Interviewer: How can a nanobody grip a helical surface where greasy side chains lie among charges of both signs? That is the problem posed by this Sel1 repeat family protein from an Acidobacteriota bacterium.

The target sequence is MRVGRTHLLFCALALLLISLSPARADLEAGKRAYDQGDYATALKELRPMAEQGDTQAQTLLGIMYNRGRGVPFDVGQAMKWYKAAADQGNAEAQCYLGAMYLKRDTAQGLKLLKLSAQQGDADAYLILGMAYMNLKEASQDVVQADMWLRLAAEQSVPLAATQRDKLESRMSRDQVAKAAALAAAWKPTAGAGSSAKKKD

The starting nanobody is DVQLVESGGGLVQPGGSLRLSCAASESRNAFFVMAWYRQGPGEQRELVAVIFQNGFIDYADSVKGRFTISRDNAKNMVYLLMSNLRPEDTAVYYCNRGTRGPWGQGTQVTVSS

Backbone model:
């Protein structure tokens, strides 16, 4: 009798511990459902978590709206959910939202991309480099473009290396040297969490 | 991982048009950057066009004004509309994620001279 009750207590405690960590279990279920094309289940798992502030759920829900997966395609909803995650410092969401702002509000777009870049997001480096190249900017903007492309190329982004070489072919030696120095001095914030993502 | 399948290539006369398609498999990654590359006979693979998920676009100088890249996020598709084709556009065309591999088998575009 006691063995059965003790076993039931351990099972109940195990179930309680799973319940006390619902964000991780529900998030992984939502991710798996998405990967399997079960977007109804993905939405069911991810929406409550996104509403409760989980930044990964918010980011994935934004992706679902931006692709019309389990919900109708809706850029406004995608940006809303990316903003919720970005406001909490999620580097991926800052990058996506920043890129979406580039043609709508360039200053806000660059600000968000720089916040993502401060966390070591190599996608943000690439997008910043491309943005500064295409803003038809003064010589200072060309230096910024090259700095960011150099940082992205250091992360083995093939597009960045190609664009850096193209850009540098029309820059002065002083401009290239300045961009190289800025890139060499760049230090993303330690412990921001995005570095592990980018190294994989 | 992500699989990319290019299609829509073929033989065309100078001045003609083709529309290339790239089907990407489902992924939780946003595919923020998608790009078309091409490789002519004996040449290095070169960037042709790039499109960001937000619609930001850039082109190689050699194709500006003739080629149009677009994407359909709902279908996970990227397109390259090639107009006013020239013999120097003859190449195998590849789509890619812009940041890393893998490469597909590509689609051959041949513009008769």

Designer: It has to cover the greasy parts without stranding a charge. The structures and binding effects here are all computed, and none has been measured. Numbering runs sequentially along each chain, with no antibody scheme, and each design is compared with the reference, the best so far.

Interviewer: How would G55→S, in CDR2, change the interaction with the target?

Designer: It is predicted to strengthen it greatly. Glycine only grazes the target's K103, whereas serine hydrogen bonds to it. Nearby, the binder's Q53 takes over from N54 in bonding to the target's A99 backbone, and the binder's V33 settles against the target's L126, so the benefit may extend beyond one bond. This becomes the reference.

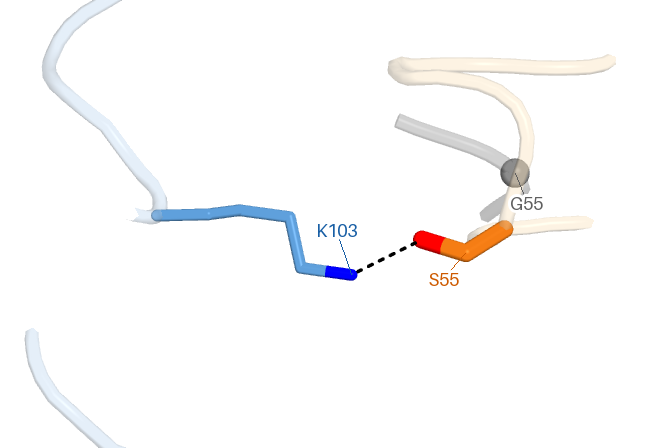
G55→S beside the target's K103, with the old binder laid onto the new pose, the old side chain gray, the new one orange and target residues blue. Throughout, dashed lines are the polar contacts of just the one model drawn; only those that persist from model to model count as bonds in the text.

Interviewer: In which direction does Q53→G, in the same loop, push binding?

Designer: Downward, in the prediction. Glutamine reaches the backbone of the target's A99, while glycine makes no lasting contact. Losing that hydrogen bond, and perhaps loosening the loop, would explain it. Q53 stays.

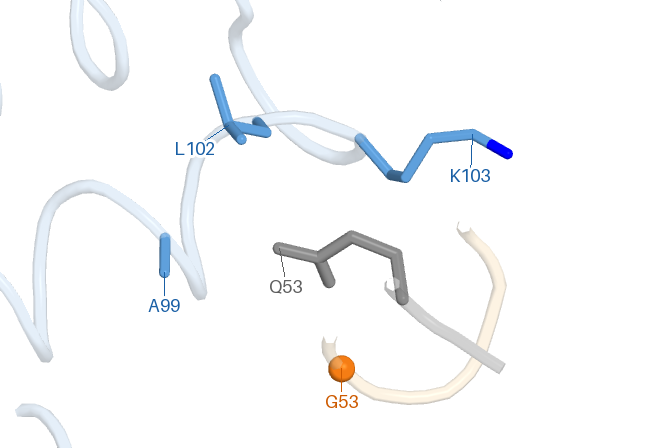
Q53→G with the target's A99, L102 and K103.

Interviewer: Would S27→E with R28→N, in CDR1, disrupt binding?

Designer: Yes, modelled binding suffers. R28 lies against the target's Y34 and L60 and forms a salt bridge with its D35, despite the like charge of its K31 nearby. The short, neutral asparagine keeps none of this. Position 27 also loses a backbone hydrogen bond to the target's Y34, so either replacement could be responsible. Neither is kept.

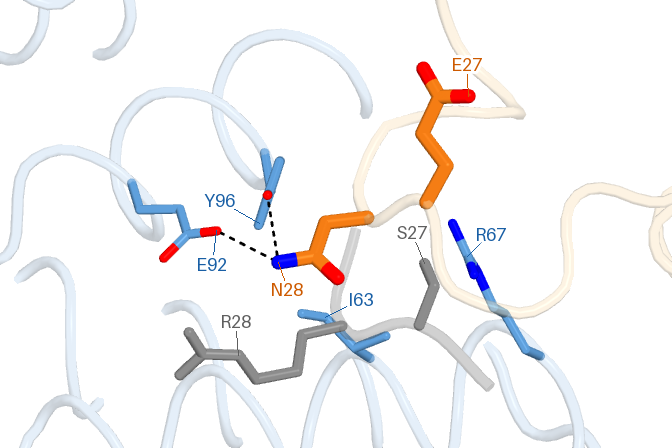
S27→E and R28→N with the target's I63, R67, E92 and Y96, the old binder laid onto the new pose.

Interviewer: What would N29→Q, also in CDR1, do to the interaction?

Designer: It likely wouldn't change it, by the prediction. Both residues bond to the target's R67 through their backbone, which an extra side-chain carbon need not disturb. Contacts gained and lost elsewhere seem to cancel, and the reference stands.

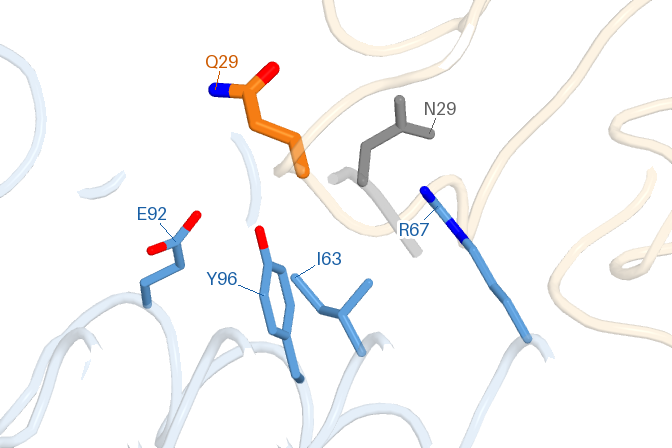
N29→Q with the target's I63, R67, E92 and Y96.

Interviewer: Which way does G98→Y, in CDR3, push binding?

Designer: Sharply downward, as modelled. Glycine sits lightly against the target's L126, V157, P158 and L159. Tyrosine rests on P158, but the pose shifts, and the binder's F32, V33 and Y37 each lose a contact. The ring seems too bulky to fit without moving its neighbours, and it is dropped.

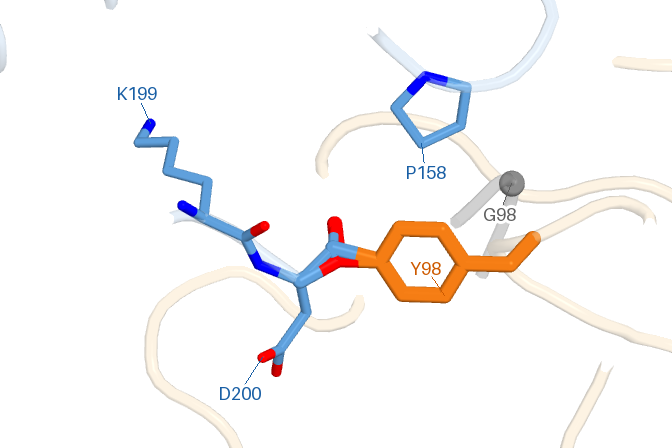
G98→Y with the target's P158, K199 and D200, the old binder laid onto the new pose.

Interviewer: Would F32→Y in CDR1 with F56→N in CDR2 disrupt binding?

Designer: Yes, severely, in the prediction. F32 lies on the target's Y96, A99, M100 and I127, and F56 on its K103, N134 and L135. With both replaced, no reliable pose emerges, so there are no new contacts to read. Making two nonpolar contacts more polar is a plausible cause, though I can't divide the blame. Both phenylalanines remain.

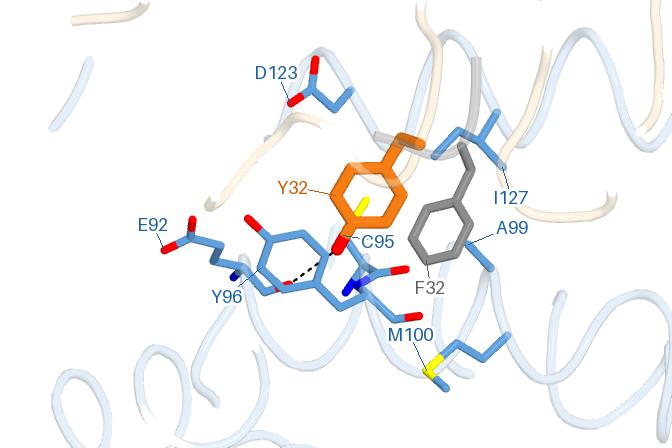
F32→Y with the target's Y96, A99, M100 and I127.

Interviewer: How would V33→I in CDR1 with V50→L in CDR2 change the interaction?

Designer: They are predicted to weaken it. Each adds one carbon. I33 keeps the target's L126 but loses its L159, while L50 keeps L159 and adds its M130. The binder's F56 also comes off the target's L135. The extra bulk may unsettle an already close fit, and the valines stay.

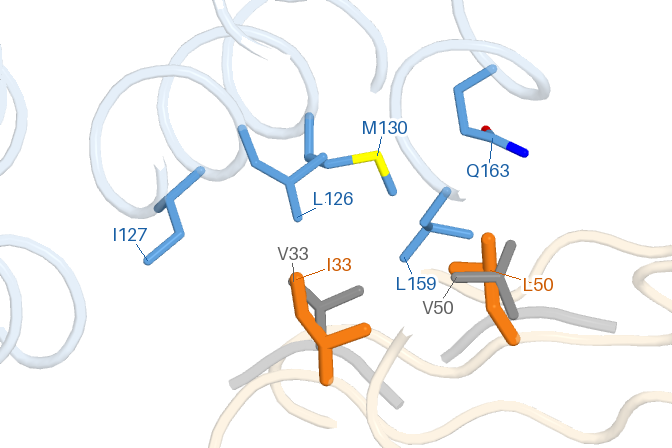
V33→I and V50→L with the target's L126, M130 and L159.

Interviewer: In which direction does R100→Y, in CDR3, move binding?

Designer: Computed binding goes down. Arginine rests on the target's Q155 and S156; tyrosine covers its A122 and V157 and bonds to the Q155 backbone. That looks attractive locally, but the binder's Y37 and Q53 lose hydrogen bonds and its W103 leaves the target's P158. Those losses may outweigh the gains here and elsewhere. R100 is retained.

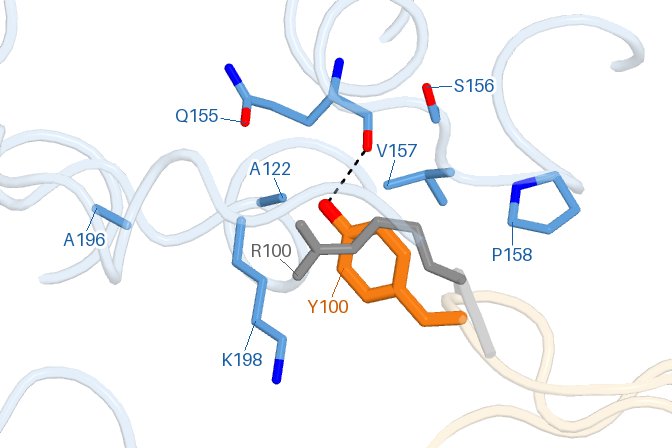
R100→Y with the target's A122, Q155, S156 and V157.

Interviewer: Would D58→V in CDR2 with G98→A in CDR3 disrupt binding?

Designer: No, together they enhance predicted binding. Position 58 trades a salt bridge with the target's K166 for packing against its M130 and N134. Alanine, like glycine, only brushes the target's L126, V157 and L159. The pose shifts, bringing the binder's F52 onto L126 and its E26 to the target's Y34 and R69, while some other contacts lapse. Better nonpolar cover may be the reason, but neither replacement can claim it alone. Both enter the reference.

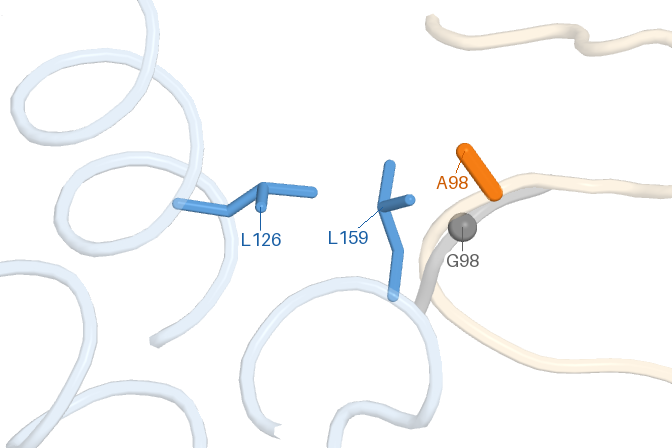
G98→A with the target's L126 and L159.

Interviewer: How would A98→Y change the interaction in this new setting?

Designer: It is expected to weaken it. Tyrosine hydrogen bonds to the target's D123 and packs against D123, L126 and V157, far more than alanine does, so the contacts don't explain the loss. Still, tyrosine has now fared poorly against both glycine and alanine, which suggests a preference for small residues. A98 stays.

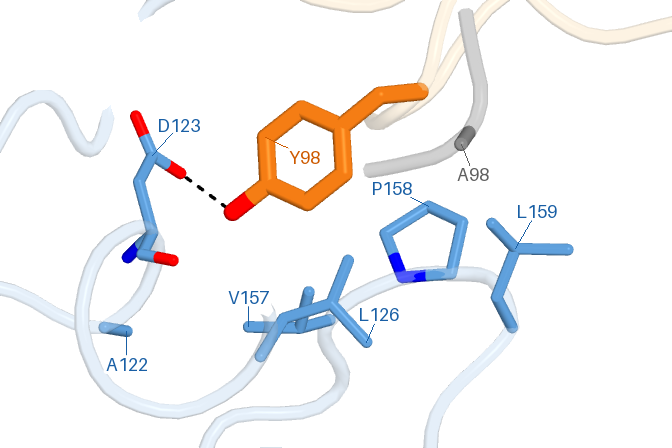
A98→Y with the target's D123, L126 and V157.

Interviewer: Where does F56→T, in CDR2, push binding?

Designer: Far downward, in the model. The ring now nestles among the target's L102, I127, M130, A131 and L135, whereas threonine merely skims its K103. The binder's F52 and Q53 lose packing too. As this is a single replacement, it is good evidence that F56 anchors the loop on a hydrophobic patch. The reference is unchanged.

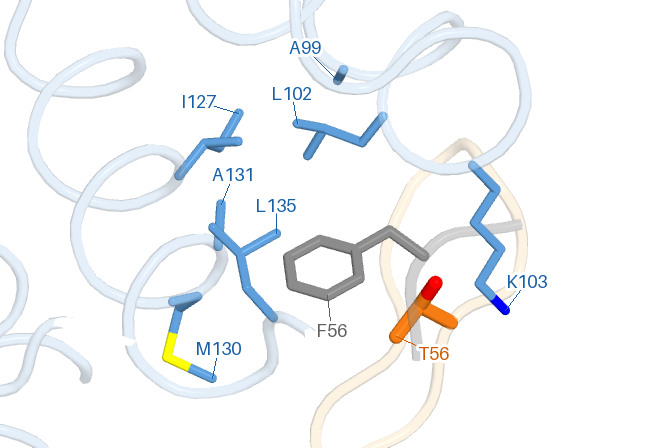
F56→T with the target's L102, K103, I127, M130, A131 and L135.

Interviewer: Would E26→Q with R28→Y, in CDR1, disrupt binding?

Designer: Yes, predicted binding falls. Glutamine hydrogen bonds to the target's Y39 but gives up glutamate's bond to Y34 and salt bridges with R67 and R69. Tyrosine preserves the packing on the target's Y34 and L60 and adds backbone hydrogen bonds, yet cannot form a salt bridge with its D35. Charge pairing probably matters here, and both charges are kept.

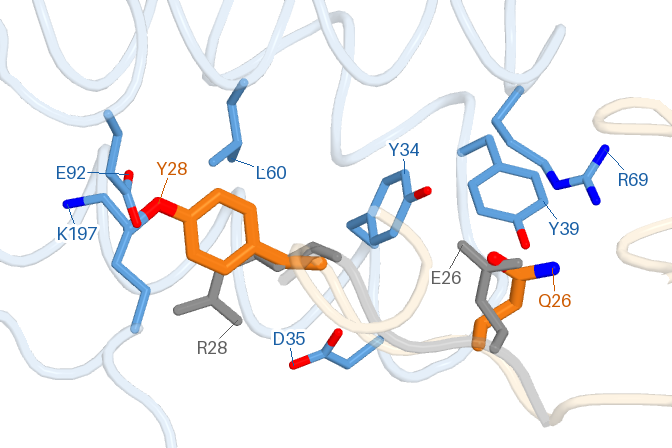
E26→Q and R28→Y with the target's Y34, D35, Y39, L60 and R69.

Interviewer: How would N29→S in CDR1 with V58→N in CDR2 alter the interaction?

Designer: They would weaken it greatly, by the prediction. Serine gains a backbone bond to the target's R67, where asparagine had only glancing contacts. But N58 loses valine's packing on the target's M130 and N134, and the binder's F32 comes away from the target's C95, D123 and I127. Lost packing at both sites is a likely cause, and the pair is set aside.

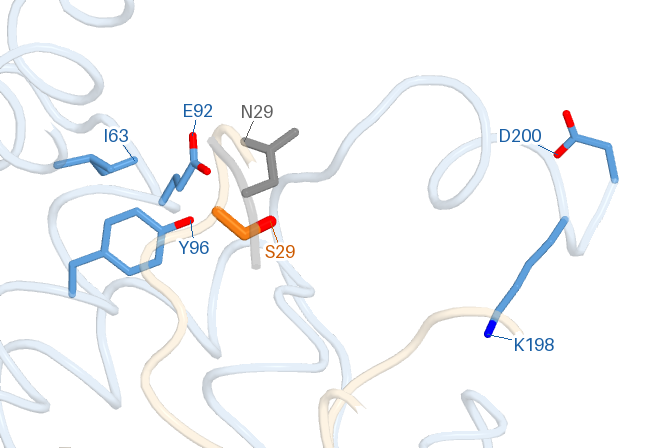
N29→S with the target's I63, E92 and Y96.

Interviewer: In which direction do S27→R and F32→Y, in CDR1, push binding?

Designer: Steeply downward, as computed. Arginine leans on the target's D35 but loses serine's backbone bond to its R67. Tyrosine keeps most of the ring's contacts and bonds to the target's D123, while leaving its A99. The binder's E26 and R28 lose contacts as well, suggesting a disturbed loop. F32→Y again has a partner, so its own effect is unresolved. Neither is adopted.

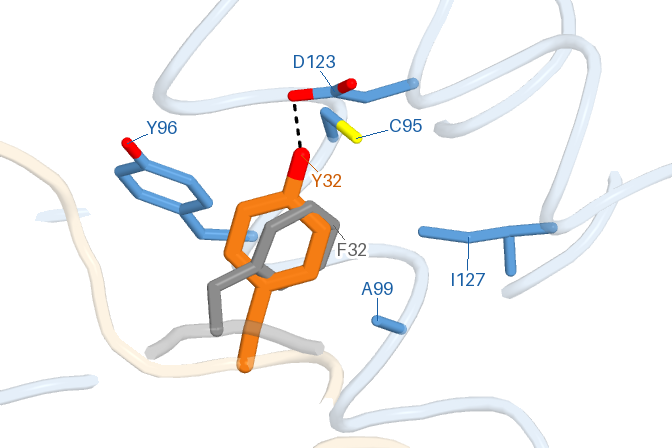
F32→Y with the target's C95, Y96, A99, D123 and I127.

Interviewer: Would F56→Y with V58→L, in CDR2, disrupt binding?

Designer: Yes, the predicted loss is large. Leucine touches the same target residues as valine, M130 and N134. Tyrosine keeps the target's L135 and meets its K103, but leaves L102, I127, M130 and A131. Its hydroxyl may be unwelcome in that greasy patch, or leucine may crowd the ring out. The reference holds.

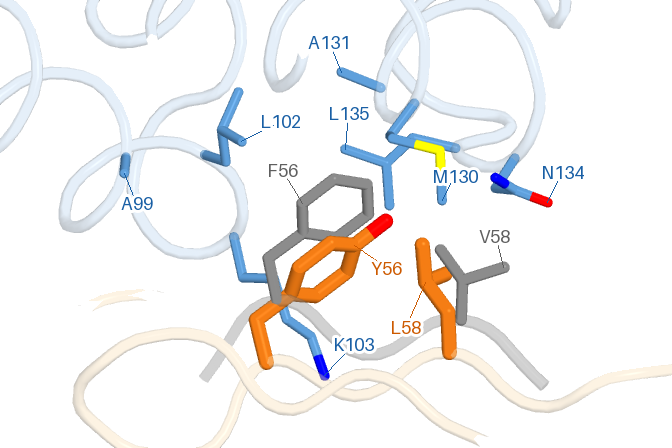
F56→Y and V58→L with the target's L102, K103, M130, N134 and L135.

Interviewer: How would N29→R in CDR1 with T99→G in CDR3 change the interaction?

Designer: They are predicted to strengthen it. Asparagine hardly reaches the target, whereas arginine forms salt bridges with its E92, D121 and D123. Glycine gives up threonine's packing on the target's D123 and V157, but the binder's R100 now pairs with D123, and its A98 bonds backbone to backbone with the target's L159. Arginine plausibly suits the acidic cluster and glycine may let CDR3 settle, though their shares are unknown. Both are carried forward.

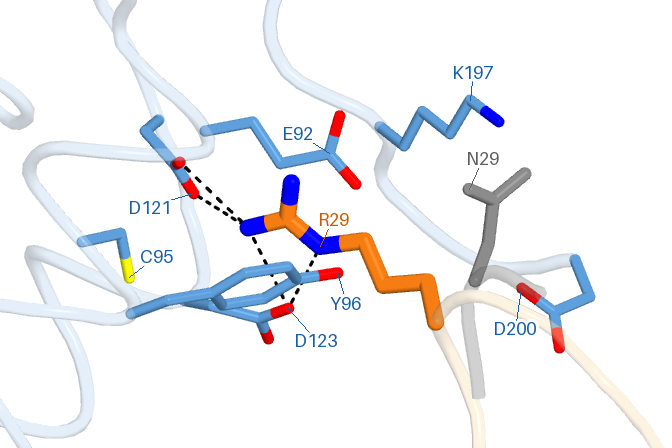
N29→R with the target's E92, D121 and D123.

Interviewer: Which design comes out best overall?

Designer: That one, combining N29→R, G55→S, D58→V, G98→A and T99→G. It is predicted to bind far better than the start, with a confidently modelled interface.

Its sequence is DVQLVESGGGLVQPGGSLRLSCAASESRRAFFVMAWYRQGPGEQRELVAVIFQNSFIVYADSVKGRFTISRDNAKNMVYLLMSNLRPEDTAVYYCNRAGRGPWGQGTQVTVSS

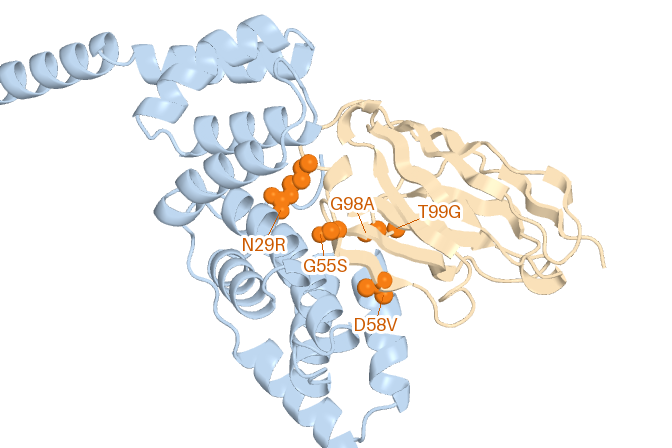
The whole final complex, with the target pale blue, the binder pale orange and side chains that differ from the start as orange spheres.

Interviewer: So what does this target want from a binder?

Designer: The predictions favor a nonpolar core: the binder's F56 on the target's L102 to L135 patch, F52 and V58 around the target's M130, and F32 against its Y96 and I127. Beside that core, they favor the binder's Q53 for its reach to the target's A99, and serine at 55, although its bond to the target's K103 is not evident in the final pose.

In CDR1 they favor matched charges: E26 facing the target's R67 and R69, R28 facing its D35, and R29 facing its acidic cluster, joined by R100 from CDR3. Binder positions 98 and 99 do best small, with backbone close to the target's L159.

They disfavor tyrosine at 98 or 100, a small polar residue at 56, enlarging valines 33 and 50 together, and stripping the CDR1 charges. Even a new hydrogen bond can be a poor bargain when neighbouring residues lose their hold.